# Engineering a nanobody against an ArsR/SmtB family regulator

A tryptophan on a β-strand is the landmark of this binding site, which also takes in an acidic loop and a largely nonpolar stretch of helix. The target is a metalloregulator ArsR/SmtB family transcription factor from Ostreibacterium oceani.

Target sequence: MNKIMNKMSQQFKALSDLSRLRIIAALCTYDELCACHLSELLGFANATITRHMALLIAADWVRRNKQGRWVYYRLNTDNPLVQALQPTLIQTFQSDATCQADTTRLAAIIVASAADQKLCKLSTH

Starting nanobody: QVQLQESGGGLVQAGGSLRLSCAASGSVSRNYFMGWYRQAPGKQREFVAISYRDATYYAGSVKGRFTISRDNAKNTVYLQMNSLEPEDTAVYYCNVKRRTDEYWGQGTQVTVSA

Computed backbone of the complex, before any changes:
């Protein structure tokens, strides 16, 4: 049955990008992240992050959630492949120097943003 | 729902130290921000310090003098205030937040005399 294999191929292709791997690594460490924090971490415009997240969502790696005007992203742990691979991905990312640095930088970004009430909001403009 | 109880405020002379505590009742996970704000008479409430997981961030006016710390097992956040100055006089408020959930304590008075 090629429907299952086509979806799985799509899921692995979505991770065939260094920026998307760093996003997944960040989401393996943090429960939830918004686009602005990822934008600051990776040095990309918010639109670029949004395109990466769209690809990850389409491949069932990430879910986008909204609570009031707050938009955040999480790993889609309801997906069986994501759930099965997460422990191995975490182990791999924890040994990588770039992912370790990202984890430290991201915590600093998040707390500074929260202090200034600059948490990411859904923009309608 | 979270209820917050601050303690540790009081009167101290300039150069002195105080340690504030804020105990949270209810379920507060490591994913909550826990922090301190303060409000001096006639002024707007201002940010002092905040903690998220292992990261901390401080207002410039208190950096190097104040230290925030957190005990997740006790659901308690602390503010160690050293080298206190009269301009640190304010009501200090504990703040706990995540997404749209936000909780404030009743405040504890800190008074620093010259």
């Amino acid at each position: 049955m090629n429907k299952i294999m086509n979806k799985m191929s799509q899921q692995f292709k979505a991770l065939s990008d260094l920026s998307r791997l760093r996003i997944i690594a960040a989401l393996c460490t943090y429960d939830e992240l918004c686009a602005c924090h990822l934008s600051e971490l990776l040095g990309f415009a918010n639109a670029t992050i949004t395109r990466h997240m769209a690809l990850l969502i389409a491949a069932d790696w990430v879910r986008r959630n909204k609570q009031g005007r707050w938009v955040y992203y999480r790993l889609n742990t309801d997906n069986p492949l994501v759930q099965a691979l997460q422990p191995t991905l975490i182990q791999t990312f924890q040994s990588d120097a770039t992912c370790q640095a990202d984890t430290t930088r991201l915590a600093a970004i998040i707390v500074a943003s929260a202090a200034d009430q600059k948490l990411c909001k859904l923009s309608t403009h | 729902q979270v209820q917050l109880q601050e303690s540790g405020g009081g009167l101290v002379q300039a150069g002195g130290s105080l340690r504030l505590s804020c105990a949270a009742s209810g379920s507060v996970s490591r994913n909550y921000f826990m922090g301190w704000y303060r409000q001096a008479p006639g002024k707007q409430r201002e940010f002092v310090a905040i903690s998220y997981r292992d990261a901390t961030y401080y207002a410039g006016s208190v950096k190097g003098r104040f230290t925030i710390s957190r005990d997740n097992a006790k659901n308690t956040v602390y503010l160690q205030m050293n080298s206190l100055e009269p301009e640190d006089t304010a009501v200090y408020y504990c703040n706990v937040k995540r997404r749209t959930d936000e909780y404030w304590g009743q405040g504890t008075q800190v008074t620093v005399s010259a």

All structures and outcomes here come from computational prediction, not laboratory measurement. Residues are numbered sequentially along each chain, not by an antibody scheme. Each trial mutates the nanobody and is judged against the running best.

## Trial 1: R53Y

R53Y, in CDR2, is predicted to boost binding and is carried forward. The arginine forms a salt bridge with target D31 and a hydrogen bond to the T29 backbone. Tyrosine gives up both, but still rests against target Y30 and bonds to the D31 backbone. A ring with a polar tip seems to suit this loop.

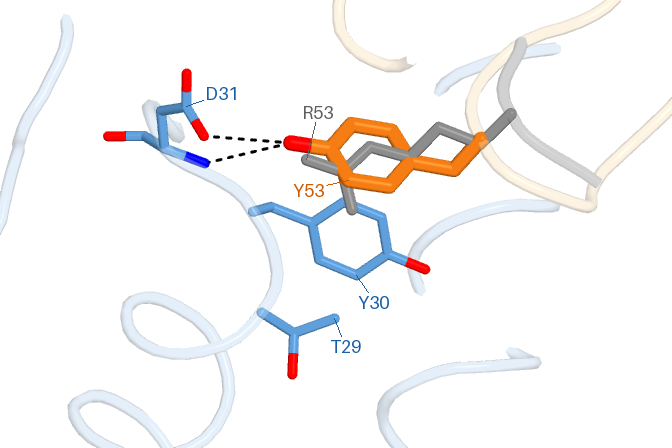
R53Y beside target T29, Y30 and D31, with the old side chain gray, the new one orange and target residues blue. Here and below, any dashes link polar atoms that lie close in one sampled model; the text follows the consensus of the predictions, so the two can differ.

## Trial 2: V28I/K97R/T100E

V28I/K97R/T100E leaves predicted binding about the same, so the running best stands. Position 28 in CDR1 makes no lasting target contact either way. In CDR3, R97 keeps lysine's hydrogen bond to the target A114 backbone and adds packing there. E100 exchanges a bond to target Q67 for one to the R69 backbone and lies against G68, R69 and W70, with no net benefit.

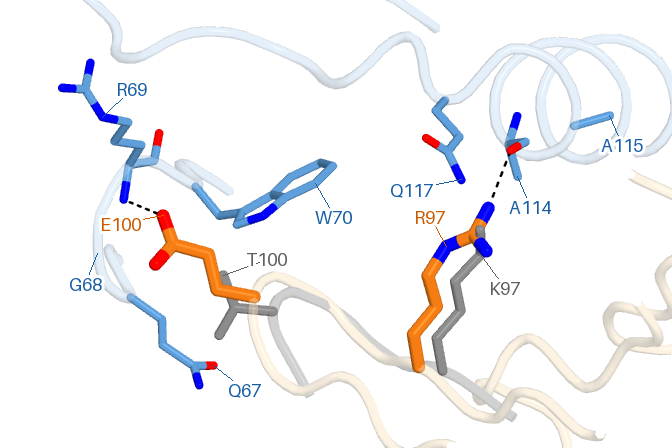
T100E and K97R with target Q67 to W70, A114, A115 and Q117.

## Trial 3: K97R

Alone, K97R is predicted to be neutral and is not kept. Both side chains bond to the target A114 backbone, which suggests that either long, basic donor can serve.

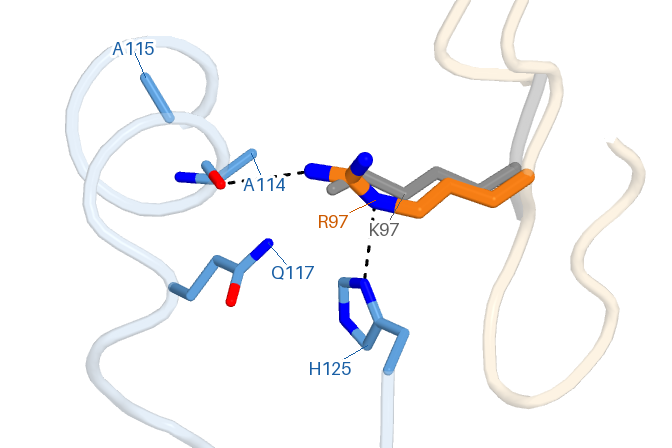
K97R near target A114, A115, Q117 and H125.

## Trial 4: F33W/D101G

F33W/D101G is predicted to diminish binding sharply and is discarded. In the running best, F33 in CDR1 sits against target I110 and A114, while D101 in CDR3 only grazes target Q67. The variant cannot be placed reliably on the target. Tryptophan may crowd the helix, or glycine may loosen CDR3.

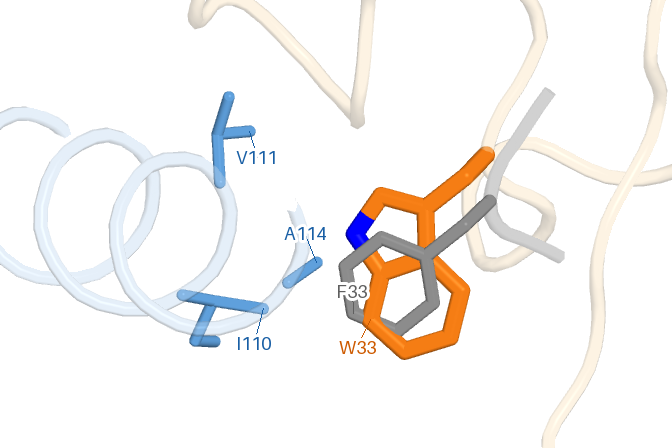
F33W with target I110, V111 and A114.

## Trial 5: R99A

Shortening this CDR3 side chain with R99A is predicted to diminish binding greatly, so arginine stays. R99 lies against target E32, Q67, W70 and Y72, forming a salt bridge to E32 and hydrogen bonds to Q67 and Y72. Alanine merely brushes W70, and the binder's R98 also loses its salt bridge to target E32. This surface appears to need a substantial side chain.

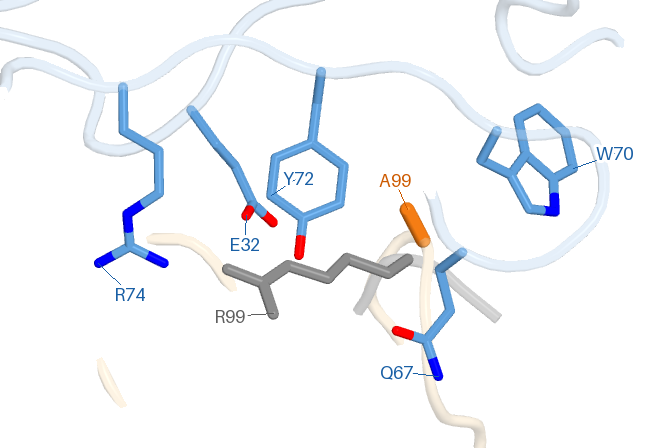
R99A among target E32, Q67, W70, Y72 and R74.

## Trial 6: R99K

R99K is predicted to diminish binding and is set aside. Lysine retains the salt bridge to target E32 and the packing on Y72, but loses contact with Q67 and W70 and the hydrogen bond to Y72. The binder's T100 also lets go of target Q67. Positive charge alone seems insufficient.

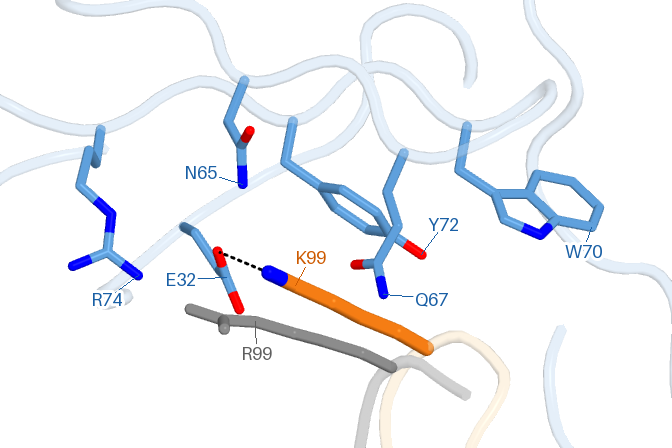
R99K with target E32, N65, Q67, W70, Y72 and R74.

## Trial 7: Y53F/R99S/E102W

Together, Y53F/R99S/E102W are predicted to diminish binding severely, and none is kept. No dependable complex emerges. The mutations remove Y53's hydroxyl, shorten the well-connected R99 and enlarge E102, a CDR3 residue without stable target contact. Trial 5 makes serine a plausible cause, but its effect is not isolated.

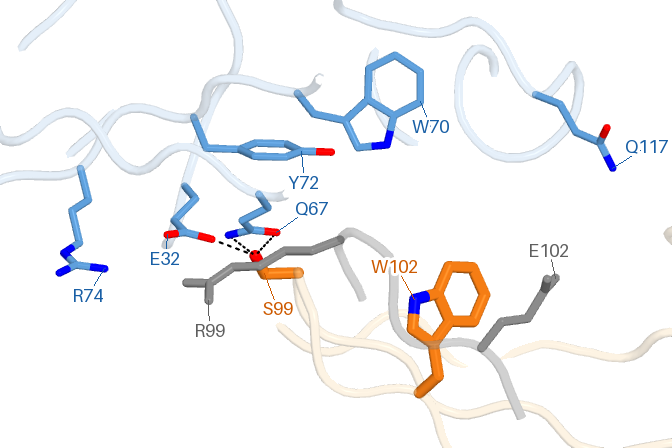
R99S and E102W with target E32, Q67, W70, Y72, R74 and Q117.

## Trial 8: Y52R/Y57W

The CDR2 pair Y52R/Y57W is predicted to diminish binding greatly and is rejected. Y52 normally covers target Y30, I110 and V111, and Y57 covers target V111, A112 and A115. The variant's placement is uncertain, but either a new charge or a larger ring could fit poorly on this nonpolar surface.

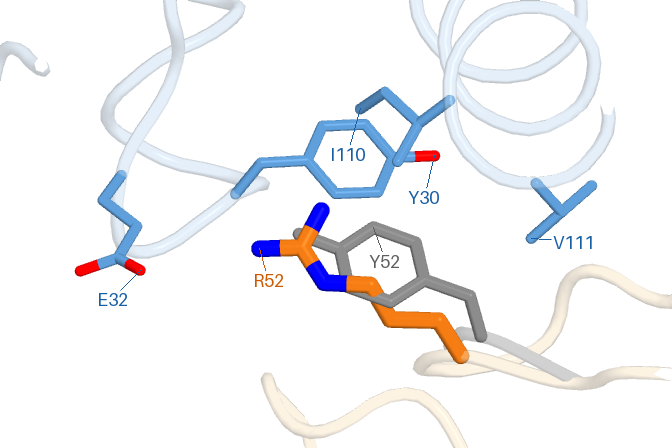
Y52R beside target Y30, E32, I110 and V111.

## Trial 9: T100Y

T100Y is predicted to diminish binding, leaving the running best unchanged. Threonine bonds to target Q67, whereas tyrosine bonds to the Q67 and R69 backbones and leans on Q67 and W70. The binder's R99, however, stops packing against Q67. The ring may gain its contacts at its neighbor's expense.

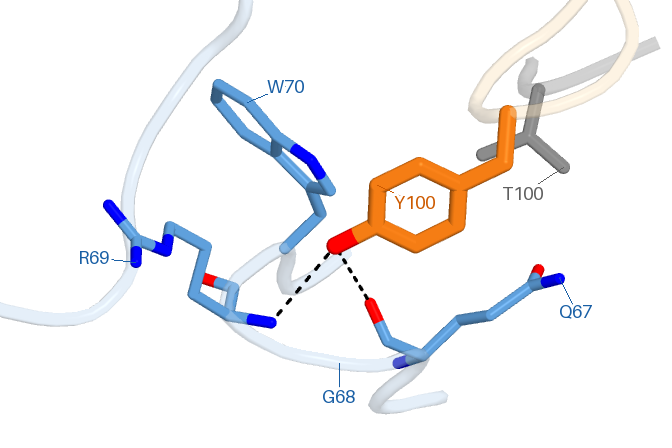
T100Y with target Q67, G68, R69 and W70.

## Trial 10: Y52F/K97R

With Y52F/K97R, predicted binding holds steady, and the pair is not adopted. Phenylalanine preserves the contacts with target Y30, I110 and V111, suggesting that the ring matters more than the hydroxyl at position 52. R97 bonds to and touches target A114. The binder's Y37 and E102 newly reach target Q117, without evident benefit.

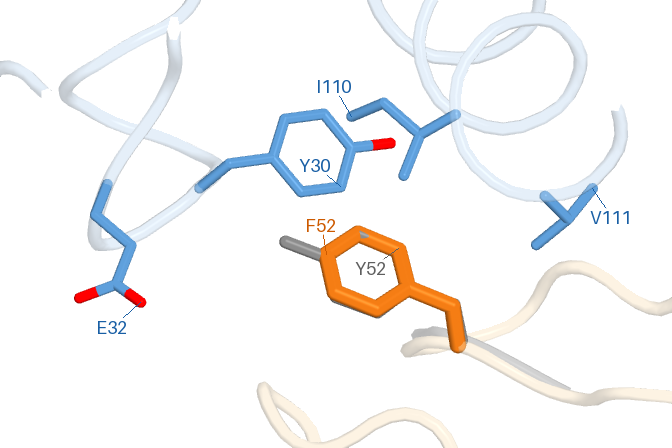
Y52F beside target Y30, E32, I110 and V111.

## Trial 11: K97R/R99L/T100E

K97R/R99L/T100E is predicted to boost binding and becomes the running best. R97 maintains the bond to the target A114 backbone. L99 surrenders the salt bridge to target E32, but packs against Q67, W70 and Y72, forms a backbone hydrogen bond with W70 and removes a positive charge near target R74.

E100, replacing a threonine that bonded only to target Q67, makes backbone hydrogen bonds with Q67 and R69, a salt bridge with R69, and packing contacts with Q67, G68 and W70. In CDR1, R30 gains a salt bridge to target D31, and N31 bonds to target E32.

Because K97R and T100E belonged to a neutral combination in trial 2, leucine may make the difference, although it could depend on these partners.

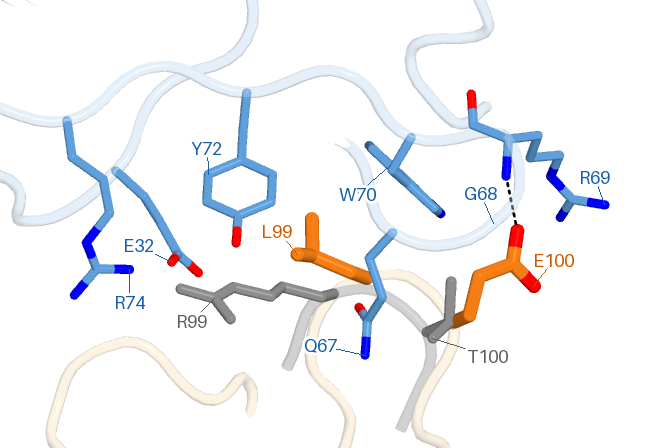
R99L and T100E with target E32, Q67 to W70, Y72 and R74.

## Trial 12: R97M/E100V

R97M/E100V is predicted to diminish binding steeply and is dropped. The modelled complex is unreliable, so chemistry must guide the interpretation. Methionine lacks a side-chain donor for the target A114 backbone, and valine cannot form the salt bridge to target R69. Either loss could contribute.

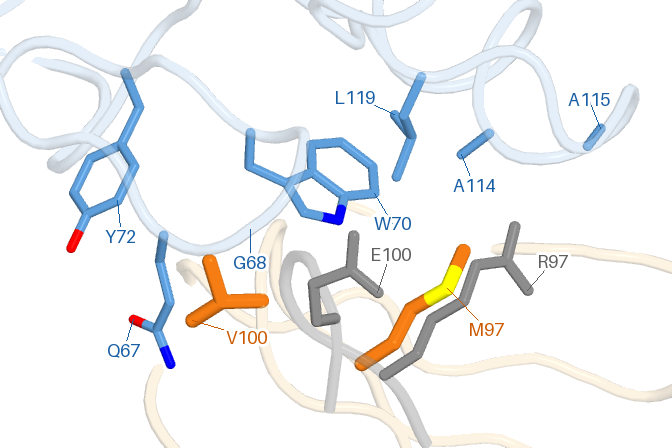
E100V and R97M with target Q67, G68, W70, Y72, A114 and A115.

## Trial 13: N31F/Y52S/R97N

Spanning all three CDRs, N31F/Y52S/R97N is predicted to diminish binding greatly and is not retained. No bound arrangement is convincing. Phenylalanine cannot reproduce a side-chain hydrogen bond to target E32, serine lacks the ring that covers target Y30, I110 and V111, and asparagine may fall short of target A114. Their effects cannot be separated.

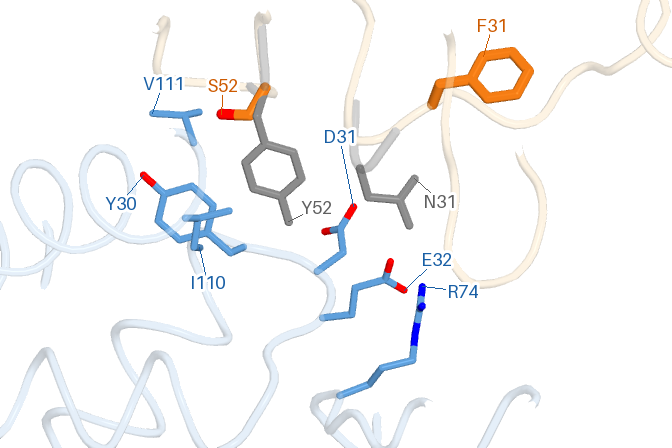
Y52S and N31F, laid onto the earlier design's pose, with target Y30, D31, E32, R74, I110 and V111.

## Trial 14: I50M

In CDR2, I50M is predicted to diminish binding, so isoleucine remains. I50 lightly touches target V111, A114 and A115, while methionine packs against A114. These contacts do not explain the decline.

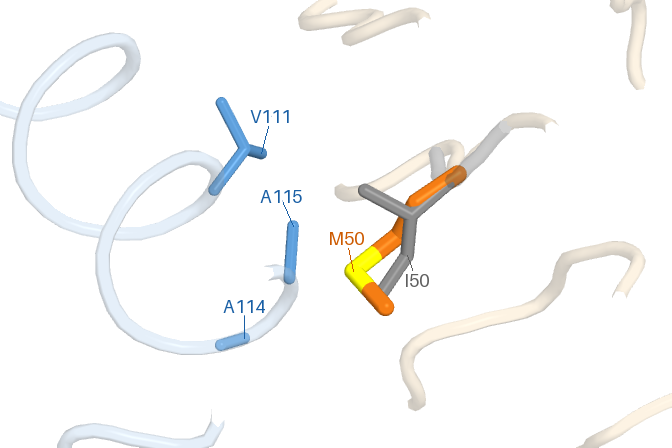
I50M facing target V111, A114 and A115.

## Trial 15: S29N/D54G

S29N/D54G, in CDR1 and CDR2 respectively, is predicted to boost binding and is carried forward. Neither position contacts the target consistently, before or after. The binder's N31 shifts its hydrogen bond from target E32 to D31 and also packs there. The benefit may come indirectly from loop shape, and neither mutation can be credited alone.

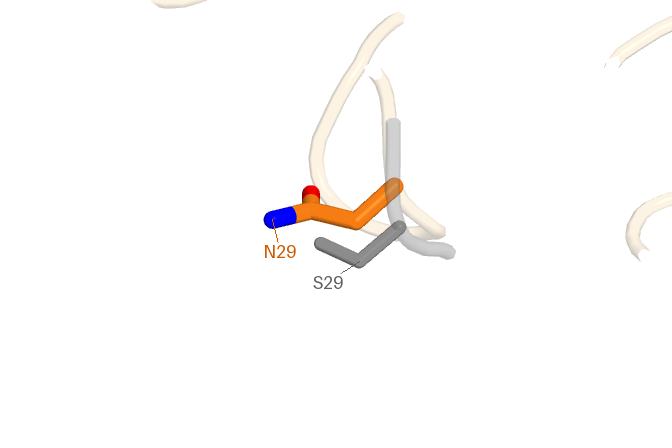
S29N, with no target residue close enough to be drawn.

## Trial 16: Y53F

Y53F is predicted to diminish binding, and tyrosine is retained. Phenylalanine rests against target Y30 and D31 but loses the hydrogen bonds to D31's backbone and side chain. The binder's E100 also loses its hold on target Q67. Since only a hydroxyl is removed, that group appears useful at position 53.

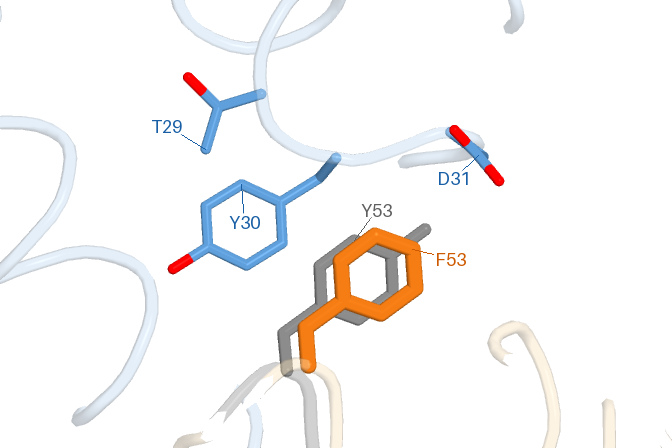
Y53F beside target T29, Y30 and D31.

## The final design

The best design comes from trial 15 and carries S29N/R53Y/D54G/K97R/R99L/T100E. It is predicted to bind far better than the starting nanobody, with a confidently modelled interface.

Final sequence: QVQLQESGGGLVQAGGSLRLSCAASGSVNRNYFMGWYRQAPGKQREFVAISYYGATYYAGSVKGRFTISRDNAKNTVYLQMNSLEPEDTAVYYCNVRRLEDEYWGQGTQVTVSA

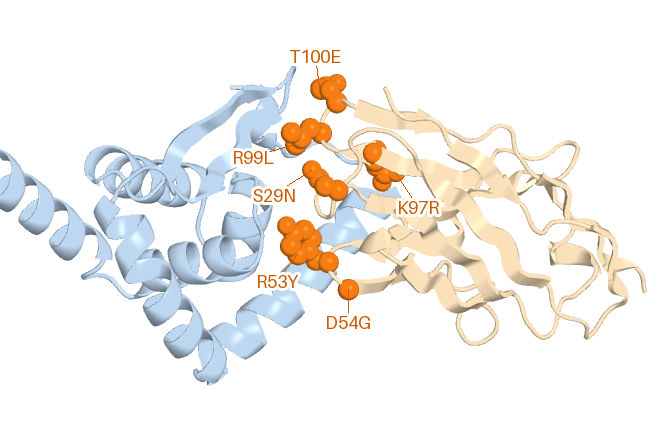
The final complex, with the target pale blue, the binder pale orange and side chains that differ from the start as orange spheres.

## What this target wants from a binder

Along the target helix from A107 to A115, the predictions favor a fitted, largely nonpolar surface made of the binder's F33, F47, I50, Y52, A55 and Y57. Phenylalanine also appears acceptable at 52, and lysine or arginine at 97 supplies a hydrogen bond to the target A114 backbone.

At the target's acidic loop, they favor polar partners: a tyrosine with its hydroxyl at binder position 53, supported by R30, N31 and R98. Around target W70, they favor a side chain at 99 that packs broadly, ideally leucine in the company of R97 and E100, with the glutamate facing target R69. The binder's N29 and G54 are favored as a pair despite lacking steady target contact.

The predictions argue against alanine or lysine at 99, tyrosine at 100, methionine at 50 and phenylalanine at 53. Tryptophan at 33 or 57, loss of the ring at 52 and nonpolar residues at 97 and 100 also look risky, although that evidence comes only from combined mutations.